# Design review: a minibinder against a Francisella transthyretin-like protein

An isoleucine stands out on a strand near the end of the target chain, flanked in sequence by serines and met by three hydrophobic side chains of the starting binder. The target is the transthyretin/hydroxyisourate hydrolase domain-containing protein of Francisella philomiragia, and the binder is an 87-residue minibinder.

Target sequence: MNLISCHILDSTFGKNASEIRVTLRSLNDNEQIFVTNATSDGRIKESFESQENQLFELNIASNDFLKECSNMDFSIIPDIPIKFMTKKQNSHYHFSVVFSPSSYSVISVVSDL

Starting binder: SPSMPLSVKVFEDELKLFAGGKELEFPSKKALKKRFKKVAKRFLKKQFRLIKKELKGRKGSKEVLRKVKEFFREAVEEGVEAIRRAR

Here is the predicted structure of the unmutated complex.
Amino acid sequence: MNLISCHILDSTFGKNASEIRVTLRSLNDNEQIFVTNATSDGRIKESFESQENQLFELNIASNDFLKECSNMDFSIIPDIPIKFMTKKQNSHYHFSVVFSPSSYSVISVVSDL
Amino acid sequence: SPSMPLSVKVFEDELKLFAGGKELEFPSKKALKKRFKKVAKRFLKKQFRLIKKELKGRKGSKEVLRKVKEFFREAVEEGVEAIRRAR
């Protein structure tokens, strides 16, 4: 059993990305693991199962968020994909993400619980 | 364009940092924590300057930049706490 968590900030307004859509997909078999919306604080926290060396993609729907919630007509970044591979010894995957219409930055912390 | 990822990996027998496209291994939690803080702060200073340039001339940008700094501090503390918990 693994834990994935995020904290997501819209740097254009200095606001947590409240209710931004986040999707986890297994790339090995193209299976959608979950779809969720961040809390009002721009956070997600979800449990998921994996095999050793399984490849996942976390997708943050940043362009949809900017269009709907920040009233922006265009972004050159359609979404934020974060690929990661699970390892037997790592049970917690945390991603801190800051984004704008033109860029994003990610810090990941991978640990056991 | 996307920024280079920075990640810290902590495992019972392995203390590793991924930064600048390289994986670094450390003999102790103290050594890992010291390097993580240094590298993370340098990376975040660079990202902060990019965000500041992007907000140049916008009303309320000082308050936005305070929120970004606070967010960065929390991101670093996530890594520091993971290192502390790792044994």

All structures and outcomes here come from computational prediction, and none has been checked by experiment.

That isoleucine is target Ile107. The binder's first strand pairs with the target backbone beside it, at Ser108 and Val110, while binder Leu6, Phe43 and Leu44 gather around its side chain. The binder's two helices extend across the neighboring strands to the target loop carrying Ser11, Thr12 and Phe13. Each design makes one edit to the parent sequence, meaning the best sequence up to that point.

## Serine 3 to glycine

Changing serine 3 to glycine leaves the prediction essentially unchanged. In the binder's N-terminal loop, Ser3 forms a backbone hydrogen bond with target Tyr104 and also bonds to Ser105. Glycine holds no consistent contact, while a salt bridge appears between binder Arg87 and target Asp112. The serine's bonds may be worth little, or their loss may be offset. The edit is not kept.

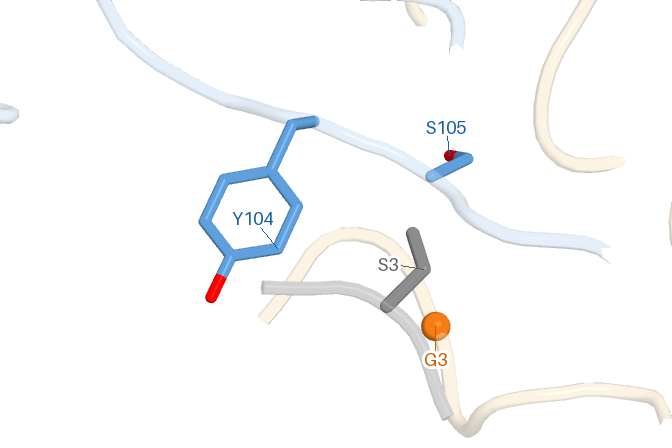
Serine 3 to glycine beside target Tyr104 and Ser105, with the old side chain in gray, the new residue in orange and target residues in blue. Throughout, dashed lines are the polar contacts of just the one model drawn; the text goes by what most predictions agree on, which may be fewer bonds.

## Phenylalanine 71 to tyrosine

The edit of phenylalanine 71 to tyrosine is disfavored by the calculation. From the second helix, Phe71 nestles among target His7, Leu9, Ser96, Val97 and Val98. Tyrosine hydrogen-bonds to the backbone of His7 and Val97, but its close packing narrows to His7 and Leu9. Elsewhere, binder Phe36 reaches target Ile107 and Val109, and binder Glu78 trades target His94 for Arg43. The new bonds probably do not repay the cost of burying a hydroxyl and disturbing the ring's fit.

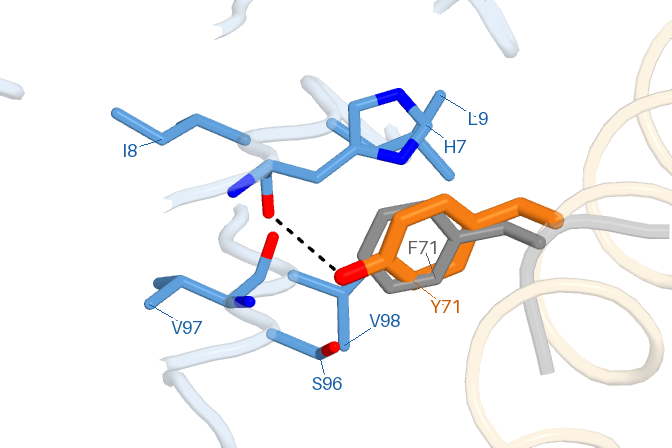
Phenylalanine 71 to tyrosine, with target His7, Ile8, Leu9, Ser96, Val97 and Val98.

## Proline 2 to glycine

With proline 2 changed to glycine, the design scores about level with the parent sequence, which stays in place. The proline ring rests against target Tyr104, whereas glycine only grazes it. This contact at the tip of the binder appears dispensable.

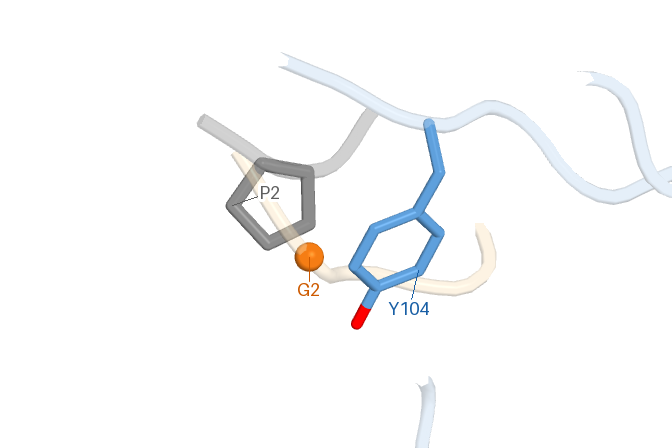
Proline 2 to glycine, next to target Tyr104.

## Phenylalanine 43 to valine

The design changing phenylalanine 43 to valine is predicted to bind worse. Phe43 extends from the first helix onto target Ile107, and the shorter valine has no lasting contact with the target. A new contact between binder Met4 and target Phe95 does not make up the difference. The likely cost is poorer hydrophobic cover for Ile107, perhaps compounded by valine's low preference for helices.

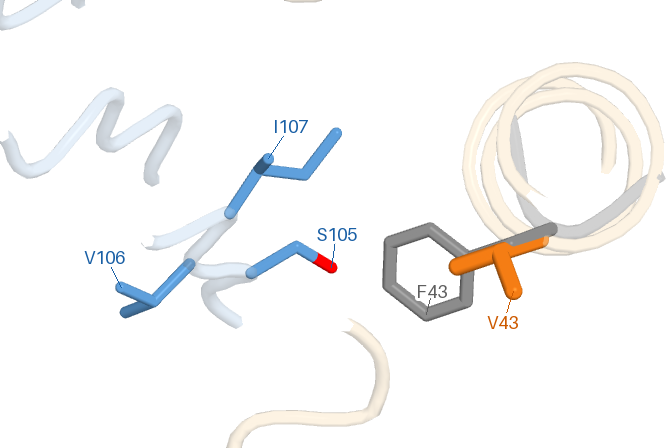
Phenylalanine 43 to valine, with target Ser105, Val106 and Ile107.

## Serine 3 to tyrosine

The calculation is indifferent to the edit of serine 3 to tyrosine. The new ring leans on target Tyr104, replacing the serine's hydrogen bonds to Tyr104 and Ser105. Since glycine and tyrosine both fare about as well as serine, this loop position seems tolerant of size. Serine stays.

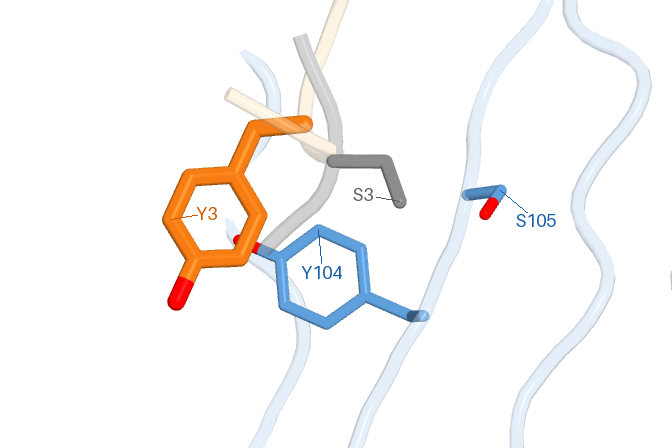
Serine 3 to tyrosine, beside target Tyr104 and Ser105.

## Alanine 75 to isoleucine

Changing alanine 75 to isoleucine comes out behind in the prediction. On the second helix, Ala75 only brushes target Ser96 and Ile107, and isoleucine presses against both. However, binder Phe71 exchanges its contact with target Ser96 for one with Ile8, and binder Val64 and Glu78 lose target Gly14 and His94, respectively. The added bulk plausibly nudges the helix out of its seat, so an apparent gap need not be worth filling.

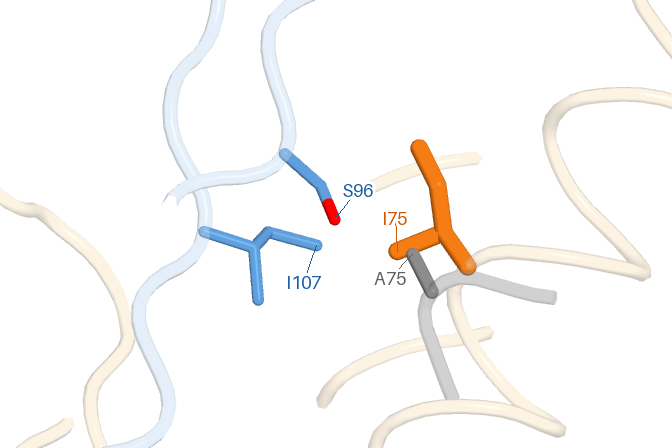
Alanine 75 to isoleucine, with target Ser96 and Ile107.

## Phenylalanine 71 to threonine

The edit of phenylalanine 71 to threonine is computed to be strongly unfavorable. Of the target patch formed by His7, Leu9 and Ser96 through Val98, threonine reaches only Leu9. A small, partly polar side chain apparently cannot replace a broad ring that spans two target strands.

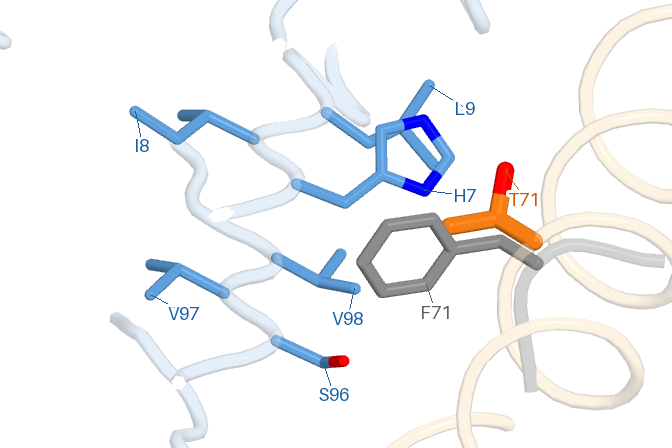
Phenylalanine 71 to threonine, with target His7 through Leu9 and Ser96 through Val98.

## Serine 1 to glycine

Changing serine 1 to glycine makes no appreciable difference to the score. Ser1 lies at the fringe of target Ser102 and Tyr104, and glycine gains a backbone hydrogen bond with Ser102. A bond at a presumably mobile chain end seems to add little, and the starting binder remains the parent sequence.

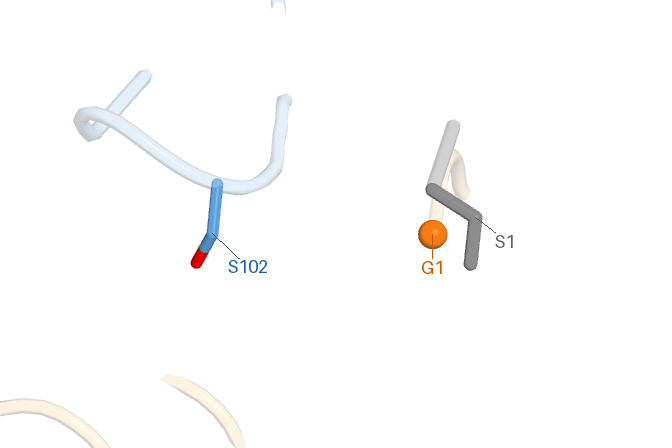
Serine 1 to glycine, near target Ser102.

## Leucine 50 to arginine

With leucine 50 changed to arginine, the design is predicted to bind far better. Leu50, on the first helix, has no regular partner on the target. Arginine lies against target Ser103 and hydrogen-bonds to both Ser103 and Ser105, a sensible match between a long hydrogen-bond donor and a serine-rich surface.

The pose also moves. Binder Leu6 and Val8 lose their backbone pairing with target Ser108, while binder Asp13 and Leu15 pair with target Val106. The gain may come from the arginine's bonds, the rearrangement or both. This design becomes the parent sequence.

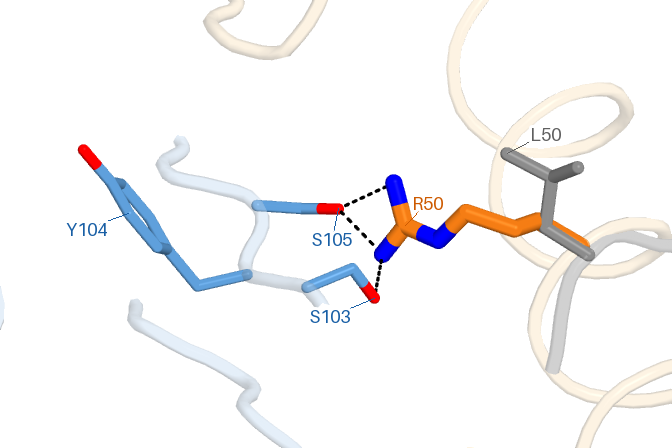
Leucine 50 to arginine, with target Ser103, Tyr104 and Ser105.

## Phenylalanine 18 to methionine

The edit of phenylalanine 18 to methionine is computed to be roughly neutral and is not carried forward. Phe18, on the binder's second strand, sits against target Val110, whereas methionine just skims Val110 and Asn90. Binder Glu14 gains a hydrogen bond to target Ser108, and binder Arg87 loses its salt bridge to target Asp112. The ring does not appear essential here.

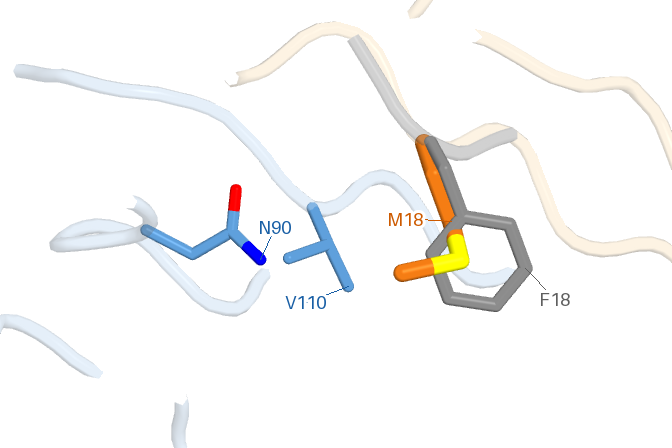
Phenylalanine 18 to methionine, near target Asn90 and Val110.

## Phenylalanine 71 to tyrosine alongside Arg50

Made in the Arg50 parent sequence, the edit of phenylalanine 71 to tyrosine is far inferior by the score. Tyrosine again bonds to the backbone of target His7 and Val97, and again gives up packing against Val97 and Val98. The binder also slips toward its original strand pairing, with Leu6 back at target Ser108 and binder Asp13 and Leu15 released from target Val106. A loss in both backgrounds suggests that this patch prefers an entirely nonpolar ring.

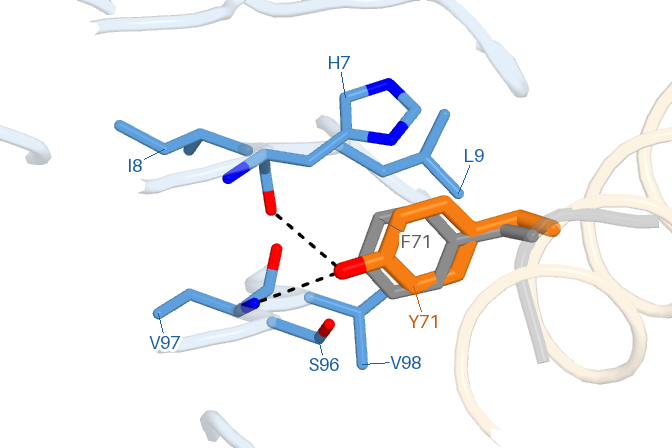
Phenylalanine 71 to tyrosine in the Arg50 binder, with target His7 through Leu9 and Ser96 through Val98.

## Proline 5 to phenylalanine

Changing proline 5 to phenylalanine comes out ahead in the prediction. Pro5, in the first strand, makes no sustained contact, while phenylalanine settles against target Ile82, Tyr104 and Val106. The pose changes, and binder Met4 and Leu6 take over backbone pairing with target Val106 from binder Asp13 and Leu15. Leu6 also returns to target Ile107.

The ring suits this hydrophobic patch, and removing proline, which lacks an amide hydrogen and restricts the backbone, may also allow a more regular strand. The parent sequence now carries Phe5 and Arg50.

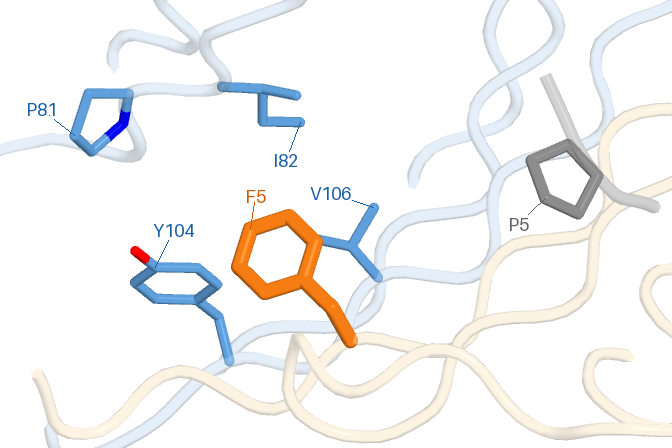
Proline 5 to phenylalanine, with the old binder laid onto the new pose beside target Pro81, Ile82, Tyr104 and Val106.

## Valine 10 to threonine

The calculation strongly disfavors the edit of valine 10 to threonine. Val10 pairs through its backbone with target Val110. Threonine ends up against target Ser105 in an altered pose, and binder Met4 and Leu6 lose their bonds to target Val106. Threonine has a similar shape and could make the same backbone bond, so the local contacts do not explain the shift. Possibly a nonpolar side chain here helps set the strand's register, its alignment along the target strand.

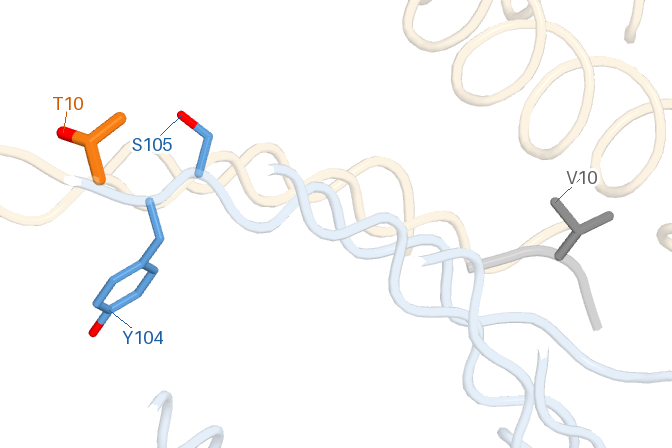
Valine 10 to threonine, with the old binder overlaid on the new pose near target Tyr104 and Ser105.

## Lysine 9 to glutamate

Changing lysine 9 to glutamate roughly ties with the parent sequence in the prediction. Lys9, in the first strand, makes only glancing contact with target Val110. Glutamate forms a salt bridge with target Lys87, but binder Lys16 now also lies near that positive charge. Attraction and repulsion may cancel, and Lys9 is retained.

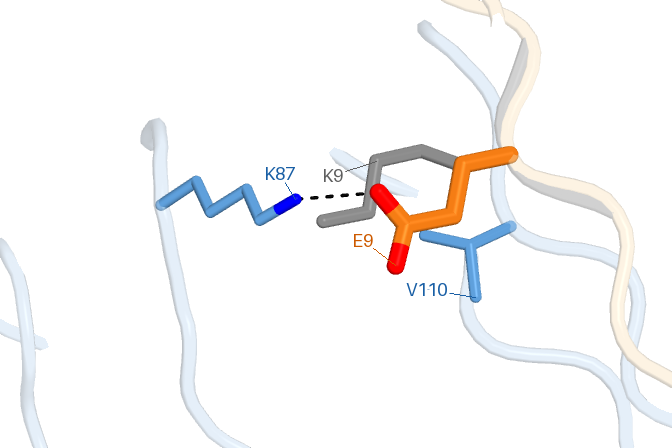
Lysine 9 to glutamate, with target Lys87 and Val110.

## Phenylalanine 5 to lysine

The design changing phenylalanine 5 to lysine is inferior by the score. Lysine abandons target Ile82, Tyr104 and Val106 and finds no stable partner. Further along the strand, binder Leu6 loses target Ile107, and binder Phe11 loses target Val110 and Ser111. Lysine is also free of proline's backbone restrictions, so the result suggests that the hydrophobic ring itself contributes.

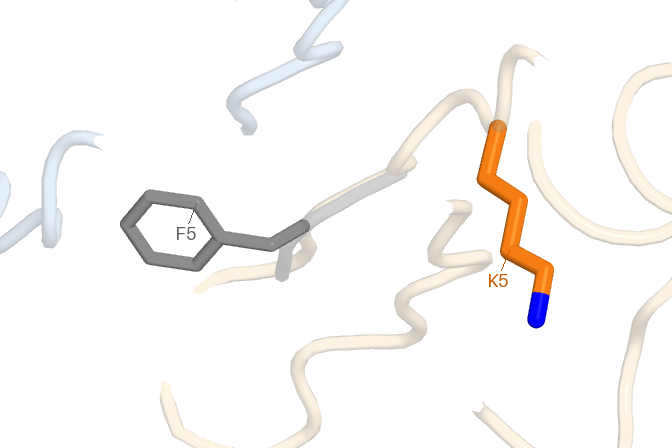
Phenylalanine 5 to lysine, with the old binder laid onto the new pose and no target residue close enough to draw.

## Phenylalanine 11 to arginine

With phenylalanine 11 changed to arginine, the design is predicted to bind worse. At the end of the first strand, Phe11 lies among target Lys88, Ser91, Val110, Ser111 and Asp112. Arginine holds on to none of them, not even the oppositely charged Asp112. The register changes, with binder Asp13 and Leu15 replacing Met4 and Leu6 at target Val106. The ring probably helps anchor this end of the strand.

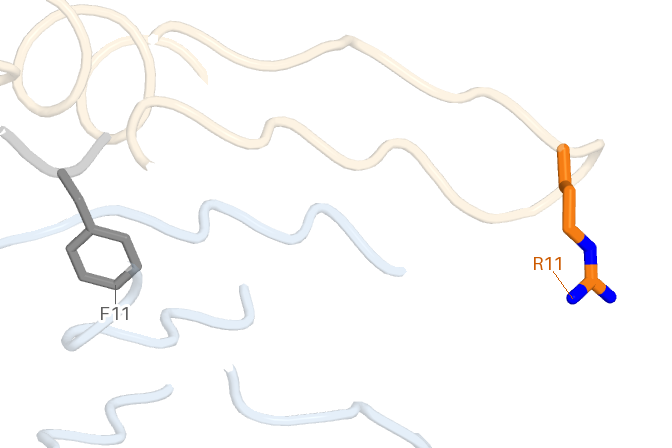
Phenylalanine 11 to arginine, with the old binder overlaid on the new pose and no target residue near enough to show.

## The resulting design and the target's preferences

The best design combines two edits, leucine 50 to arginine and proline 5 to phenylalanine. It is predicted to bind far better than the starting binder, and its interface is modelled with confidence.

Final binder: SPSMFLSVKVFEDELKLFAGGKELEFPSKKALKKRFKKVAKRFLKKQFRRIKKELKGRKGSKEVLRKVKEFFREAVEEGVEAIRRAR

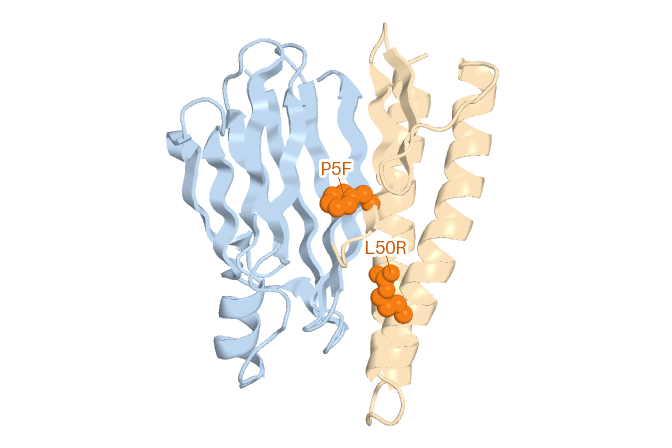
The whole final complex, with the target in pale blue, the binder in pale orange and the side chains of Phe5 and Arg50 as orange spheres.

The predictions favor a binder strand that pairs with target Val106, Ser108 and Val110 through the backbone of binder Met4, Leu6, Val8 and Val10. They favor a ring near each end, with Phe5 on target Ile82, Tyr104 and Val106, and Phe11 beside target Val110 through Asp112. The modelled register changes readily, so it deserves checking after any edit. Lysine at binder position 5, threonine at 10 and arginine at 11 are all disfavored.

On the helices, the predictions favor phenylalanine at 71 over target His7, Leu9 and Ser96 through Val98, a large hydrophobic side chain at 43 over target Ile107, and a small one at 75. Arginine is preferred to leucine at 50, although its bonds to the target serines are not among the final pose's steady contacts, where binder Gln47 and Glu54 serve that polar patch. Its contribution alongside Phe5 is untested.

The edits tried at binder positions 1, 2, 3, 9 and 18 make little computed difference. The predictions argue mainly against shrinking Phe43 or Phe71, crowding position 75, and trading close aromatic packing for a hydroxyl or a charge.